Mutational analysis of a minibinder against a Neurospora crassa putative cytochrome b5

The target was the putative cytochrome b5 B11H24.095 from Neurospora crassa.

Target sequence: MSQTFTKSQVAEHKDDKSMYIIIDDGVYDITNFLDDHPGGAKILKRMAGKDATKSFWKYHGKSVLEKYGTKLKVGTLAEAAKL

Starting binder sequence: SDEDDDLAMLIFILWFLRDKIKELLSPAEARIFDRMFEADLAEIVRIFLEEGEVEKALKKAEKAYKKYRRILEEAKERAKNQ

Here is the predicted structure of the unmutated complex.
């Protein structure tokens, strides 16, 4: 059962304890990559908690994460509630 | 900046490819790949953080991405045929 997130909920996950990013409608947990390389982690934190869709597609026309990223995916973005 | 966000995305993709490639390699091959990956990442990080040359760092990251995609596809083809 997939979980849905608002953008505000994703933005809460932007530090060393928990880090998420958004690509298209998918929400991905990238926390485990932060421990492997402190220098790379410093750069990676610049996109933490954000919508990274534009940067993802700007340089890569085919999504490697769509093919191989199911283990990182923790949910999808919810549409804004209509009231 | 957009370039900073682009570099962060590429770093993430390189880490992700590293994990996928190593799943398909023998332990000996994985150690060789790890040494290359660490050297590539260290150079990208140095260029961005120490030299402040984001465009140069991006070009290095893009080159590494293309190389790792090819390595991944070759490893997948070998696993399928063997």
């Amino acid at each position: 059962m997939s979980q849905t997130f608002t953008k505000s909920q994703v933005a809460e996950h932007k530090d060393d304890k928990s880090m998420y990013i958004i690509i298209d409608d998918g929400v991905y947990d990238i926390t485990n990559f932060l421990d492997d390389h402190p220098g790379g982690a410093k750069i990676l934190k610049r996109m933490a908690g954000k919508d990274a869709t534009k940067s993802f597609w700007k340089y890569h026309g085919k999504s490697v994460l769509e093919k191989y990223g199911t283990k990182l995916k923790v949910g999808t973005l919810a549409e804004a509630a209509k009231l | 900046s957009d370039e900073d966000d682009d570099l962060a995305m590429l770093i993430f993709i390189l880490w992700f490819l590293r994990d996928k490639i190593k799943e398909l390699l023998s332990p000996a091959e994985a150690r060789i790949f790890d040494r290359m990956f660490e050297a590539d990442l260290a150079e990208i990080v140095r260029i961005f953080l120490e030299e402040g040359e984001v465009e140069k760092a991006l070009k290095k990251a893009e080159k590494a991405y293309k190389k790792y995609r090819r390595i991944l596809e070759e490893a997948k083809e070998r696993a399928k045929n063997q």

All structures of the complex were computed, and the binding outcomes drawn from them were predictions rather than measurements.

Step 1 combined the binder mutations D6L, K20W and E73L. On helix 1, D6 had hydrogen-bonded to target S55, formed a salt bridge with K58 and rested on Y59, while K20 lay against target Y68; E73, on helix 3, had no steady partner. With these mutations, predicted affinity stayed about level, and the starting design remained the current lead. L6 touched the same target residues as D6, and W20 spread over target S63, K67 and Y68, with no evident net benefit.

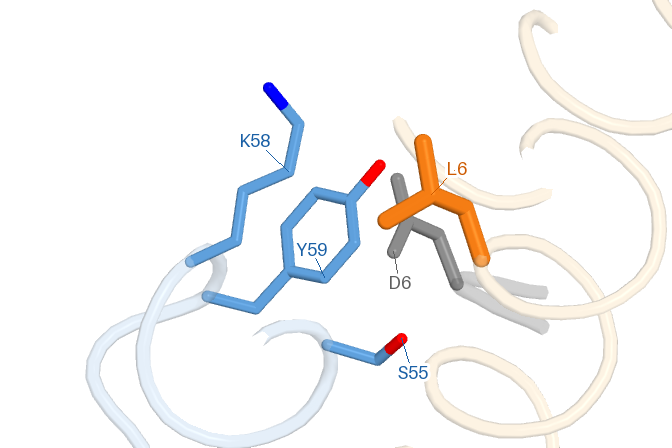
D6L beside target S55, K58 and Y59, with the old side chain gray, the new one orange and target residues blue. Here and below, any dashes link polar atoms that lie close in one sampled model; only those that persist from model to model count as bonds in the text.

Step 2 introduced D6H, A8W and V45I. D6 had faced target S55, K58 and Y59, A8 had nestled against target I43, L44 and M47, and V45, on helix 2, had met target G39 and I43. In terms of predicted binding, the variant was inferior to the current lead and was dropped. It could not be placed reliably on the target. Crowding by the tryptophan was plausible, but no mutation was isolated.

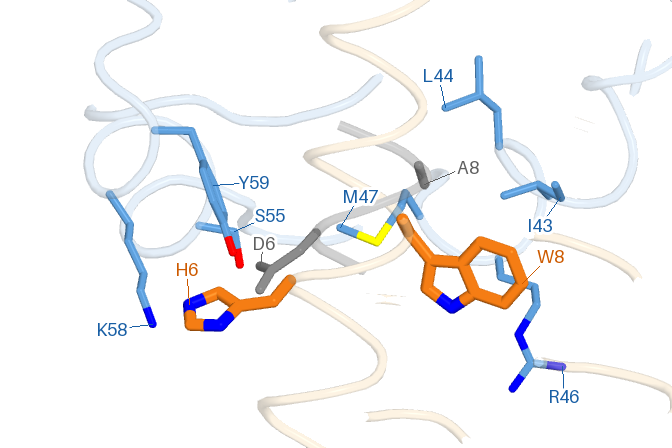
D6H and A8W with target I43, L44, M47, S55, K58 and Y59.

Step 3 made E38Q on helix 2, where the glutamate had touched and hydrogen-bonded to target H37. Set against the current lead, the variant was predicted to be a roughly equivalent binder and was not kept. Q38 only grazed target D36 and H37, suggesting that the original hydrogen bond had contributed little.

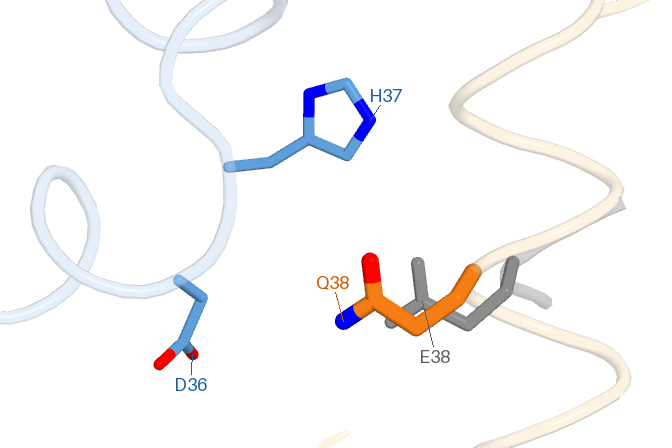
E38Q with target D36 and H37.

In step 4 the binder was modified through D6L alone, removing the carboxylate that had engaged target S55 and K58. Its computed affinity held steady, and D6 was retained. The leucine lay against target S55, K58 and Y59, so nonpolar contact may have offset the lost hydrogen bond and salt bridge.

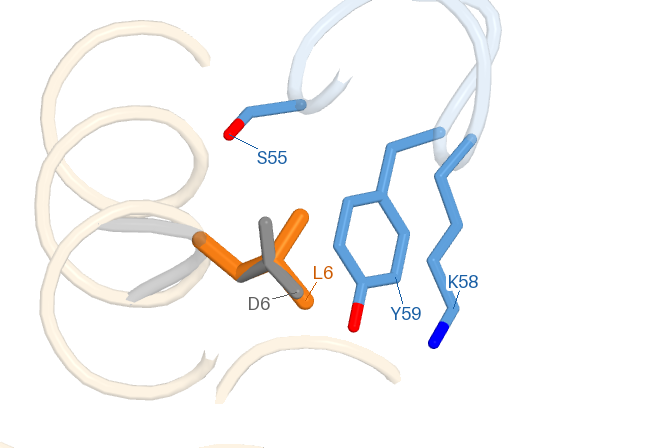
D6L with target S55, K58 and Y59.

Step 5 tested D6V at the same site beside target S55, K58 and Y59. Following this mutation, the modeled complex was about as stable as before, and the current lead stood. The shorter valine reached target S55 and Y59 but not K58, which implied that contact with this lysine was dispensable.

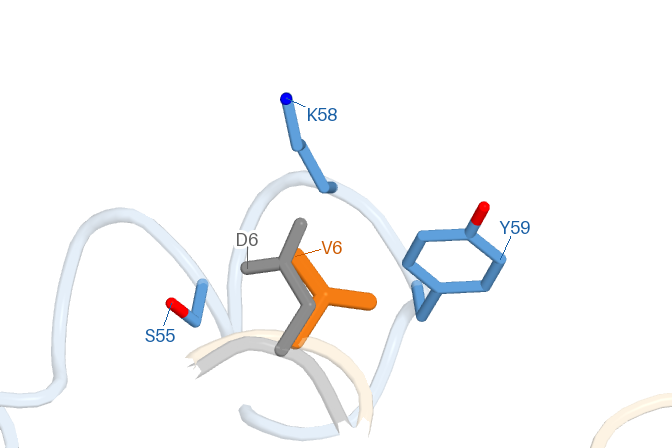
D6V with target S55, K58 and Y59.

Step 6 grouped D6W, L7F and V45T. D6 had bonded to target S55 and K58, L7 had touched target I43, and V45 had touched target G39 and I43. The variant was flagged as probably indistinguishable from the current lead in binding and was set aside. Its placement was uncertain, so contacts could not explain the result.

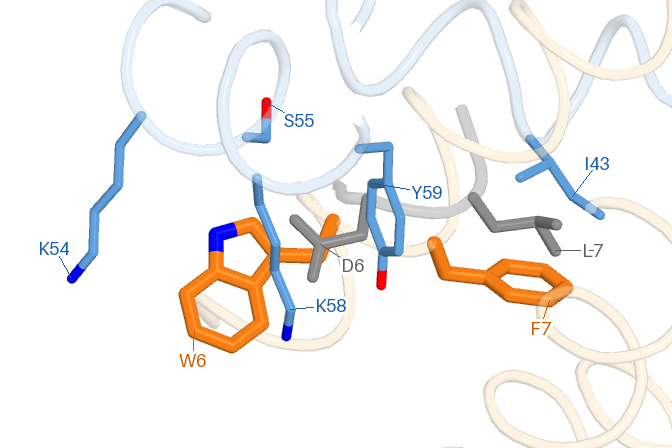
D6W and L7F with target I43, K54, S55, K58 and Y59.

Step 7 comprised L10T and I13Y on helix 1 and Y65L on helix 3. L10 had lacked a steady partner, I13 had leaned on target F56, and Y65 had brushed target H60. With these mutations in place, affinity was expected to stay much the same, and none was carried forward. Y13 contacted target F56, Y59, G61 and V64 and hydrogen-bonded to the backbone of F56 and G61; T10 skimmed target Y59, and L65 made no lasting contact. Binder F12 and W15 lost some packing, which may have canceled any gain.

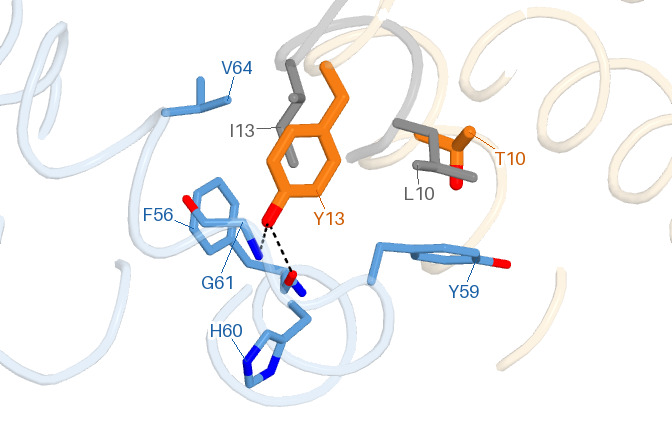
I13Y and L10T with target F56, Y59, H60, G61 and V64.

Step 8 placed D19Y on helix 1, where the aspartate had only just reached target F33. Compared with the current lead, the variant was modeled as a similar binder and was not adopted. Y19 hydrogen-bonded to target D36 and rested on Y68. Binder F12 meanwhile lost target F33 and L72, so contact appeared to have been redistributed rather than improved.

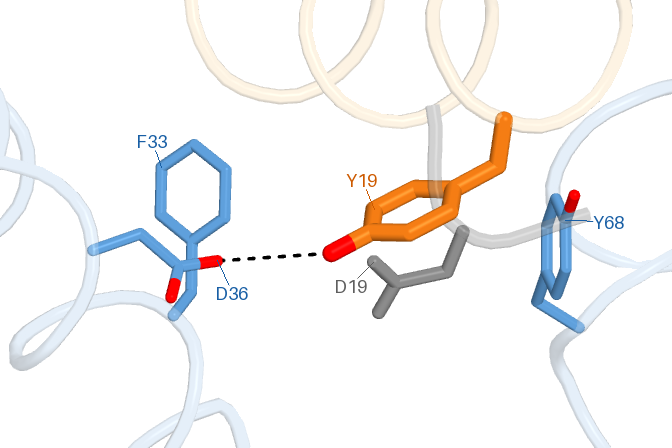
D19Y with target F33, D36 and Y68.

In step 9 the binder was altered through A8M, lengthening the side chain that sat against target I43, L44 and M47. Its predicted affinity was essentially unchanged, and A8 stayed. M8 kept those neighbors and added target R46, but the binder shifted on the target. A flexible, nonpolar chain could apparently be accommodated by repositioning, though without advantage.

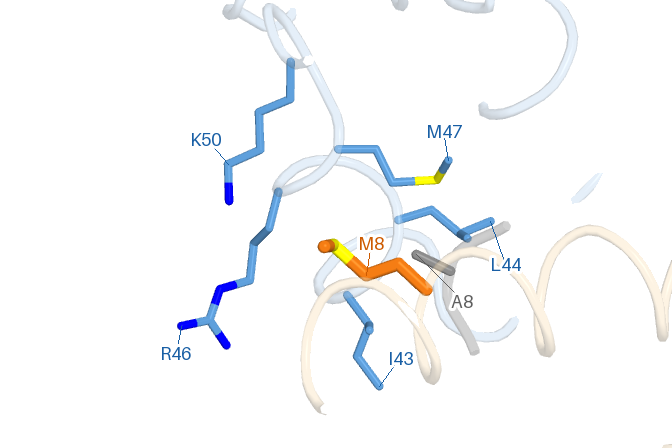
A8M with target I43, L44, R46, M47 and K50.

Step 10 combined A8K, R18N and K76I. A8 had occupied the target's I43, L44 and M47 patch, R18 on helix 1 had grazed target D36, and K76 on helix 3 had lain near the like charge of target K67. Owing to these mutations, the modeled complex weakened, and the variant was discarded. No dependable arrangement emerged. A lysine among hydrophobic residues and near target R46 was a likely liability, although the other mutations could have contributed.

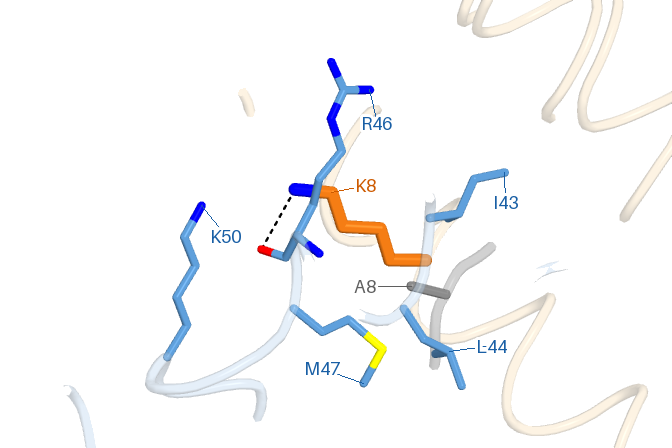
A8K with target I43, L44, R46, M47 and K50.

Step 11 made E73Y at a helix 3 position with no regular target contact. The variant registered as probably no tighter or looser than the current lead and was not kept. Y73 made only a glancing contact with target K62, presumably lying too far out for its ring to be usefully buried.

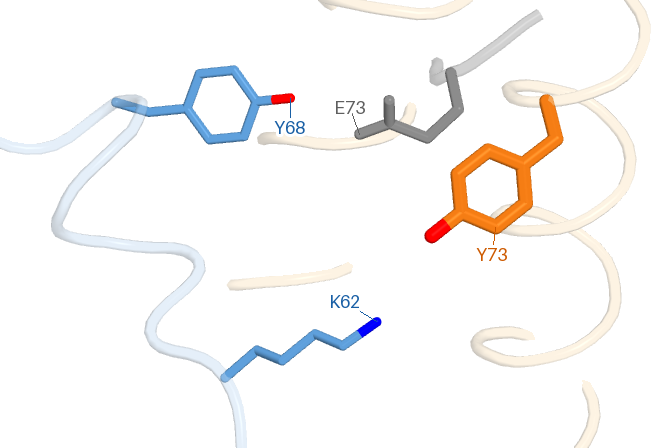
E73Y with target K62 and Y68.

Step 12, E38G, removed the helix 2 side chain that had hydrogen-bonded to target H37. In its absence, predicted affinity stayed put, as did the current lead. G38 made no steady contact. Together with E38Q, this suggested that the position carried little of the interface.

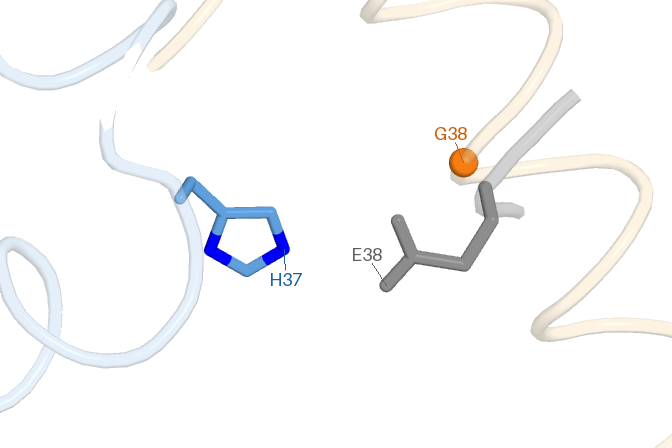
E38G with target H37.

Step 13 introduced D5E near the start of helix 1, where the aspartate had formed a salt bridge with target K50. For binding the target, the variant was predicted to be superior, and it became the current lead. E5 kept the salt bridge, while binder I11 gained target L44 and binder W15 lost target G40. The extra methylene may have let the charges pair with less strain, but the contacts changed too little to establish a cause.

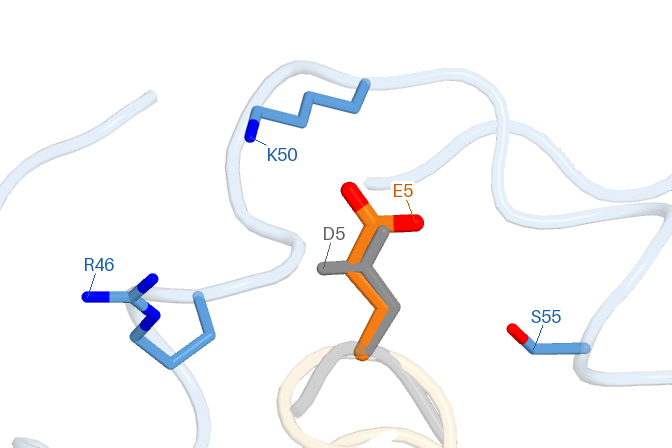
D5E with target R46, K50 and S55.

Step 14 added I11V, L49E and Y65L, one on each helix. In the current lead, I11 had touched target L44, L49 had lain against target K42, and Y65 had hydrogen-bonded to the backbone of target Y59. Set against that design, the variant was a stronger predicted binder, and all three mutations were carried forward. V11 contacted target I43 and L44, E49 stayed on target K42, and L65 settled on target Y59, while binder R69 gained hydrogen bonds to the backbone of target Y59 and H60. An acid beside a lysine and a closer fit around the target tyrosine were both plausible benefits. No mutation could be credited alone, and Y65L had also been part of the neutral step 7.

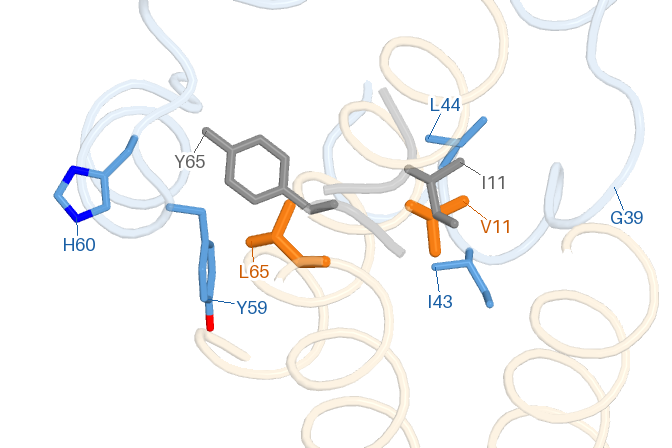
I11V and Y65L with target G39, I43, L44, Y59 and H60.

In step 15 the binder was changed through E23D, shortening a helix 1 acid that had paired with target K67. Its computed affinity fell, and E23 was retained. D23 still formed the salt bridge, but binder V11 lost target L44, and binder W15 lost target G39 while gaining a hydrogen bond to H37. Maintaining the pair with a shorter side chain may have drawn the helix into a poorer position.

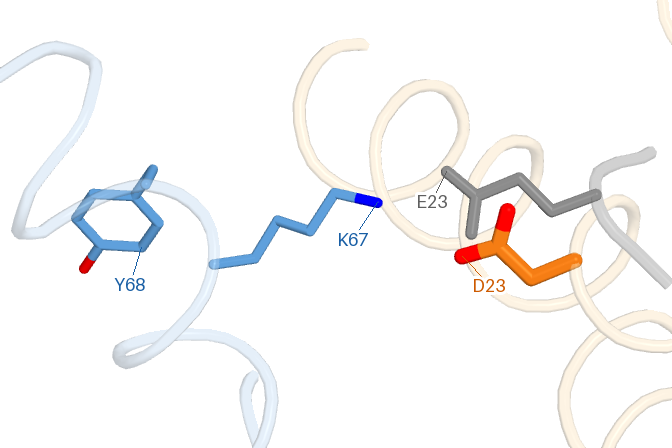
E23D with target K67 and Y68.

Step 16 made F16A on helix 1, where the phenyl ring had pressed against target S63, V64 and Y68. As a result of this mutation, the modeled complex strengthened greatly, and the variant became the current lead. A16 kept those neighbors, added target K67 and formed a backbone hydrogen bond to target Y68. Binder F12 gained target I21 and Y68, and binder I13 gained target G61. The ring had probably acted as a wedge, and its removal seemed to let the helix seat more closely.

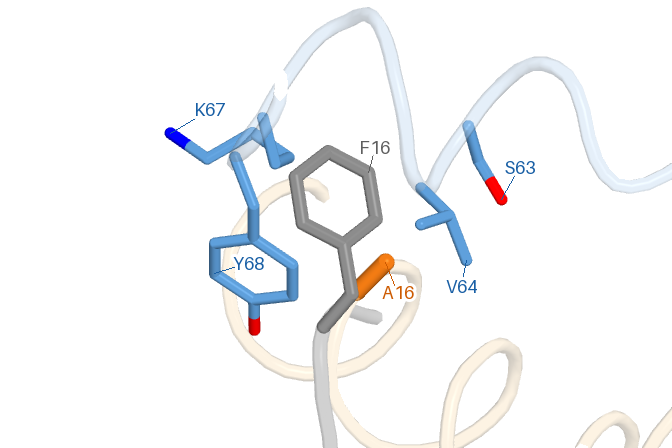
F16A with target S63, V64, K67 and Y68.

Step 17 tested R69Q on helix 3, where the arginine had hydrogen-bonded to the backbone of target Y59 and H60. The variant was flagged as probably comparable in binding to the current lead, so R69 stayed. Q69 had no persistent target contact, which suggested that those hydrogen bonds added little, at least once F16A was present.

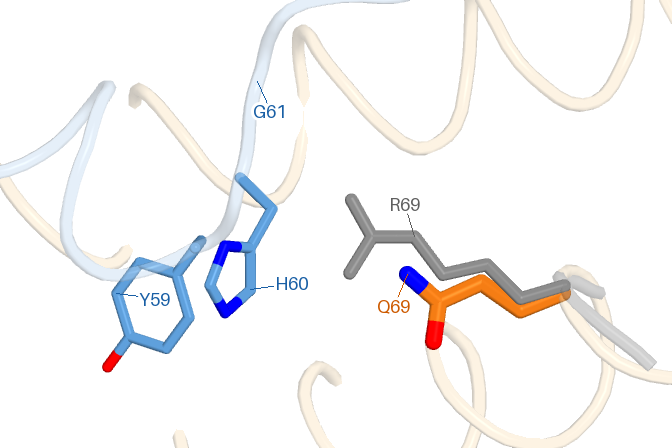
R69Q with target Y59, H60 and G61.

Step 18 introduced M9I on helix 1, where the methionine had rested against target S55 and F56. With this mutation, predicted affinity decreased, and the variant was rejected. I9 kept both neighbors and added target A52, but binder D4, E5 and A8 lost packing against target R46, K50 and L44, respectively. The stiffer, beta-branched isoleucine may have unsettled the start of the helix.

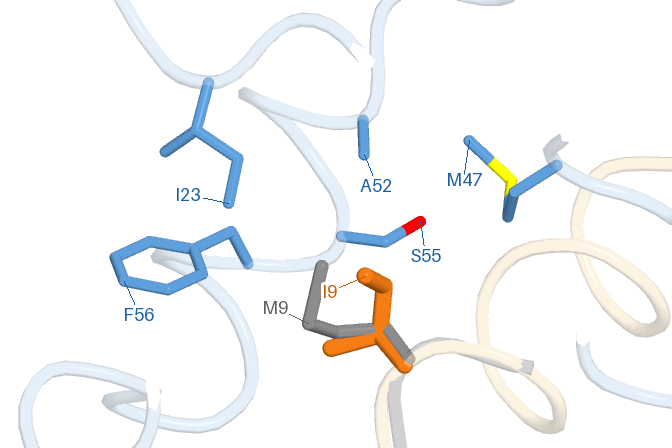
M9I with target I23, M47, A52, S55 and F56.

The best design was that of step 16, which carried D5E, I11V, F16A, L49E and Y65L. It was predicted to bind far better than the starting design, and its interface was modeled with confidence.

Final binder sequence: SDEDEDLAMLVFILWALRDKIKELLSPAEARIFDRMFEADLAEIVRIFEEEGEVEKALKKAEKALKKYRRILEEAKERAKNQ

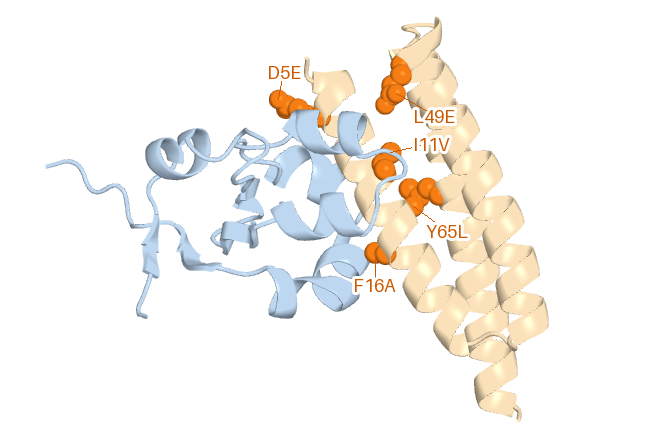
The final complex, with the target pale blue, the binder pale orange and side chains that differ from the start as orange spheres.

Overall, the predictions favored a closely seated helix 1 with a hydrophobic center. Binder L7, A8 and V11 covered the patch formed by target I43, L44 and M47; binder F12 reached target I21, I30, F33 and Y68, flanked by binder I13 and W15. Alanine was strongly preferred to phenylalanine at binder position 16, and flexible methionine to isoleucine at position 9. Acidic residues bordered this center, with binder D4, E5, E23 and E49 meeting target R46, K50, K67 and K42, respectively. At positions 5 and 23, the longer glutamate was favored over aspartate.

The predictions were largely indifferent to the single mutations tried at binder positions 6, 19, 38, 69 and 73, even when polar bonds were gained or lost. They argued against a bulky ring at position 16, beta-branching at 9 and short acids at 5 and 23, and, more tentatively, against tryptophan or lysine at 8, where alanine sufficed.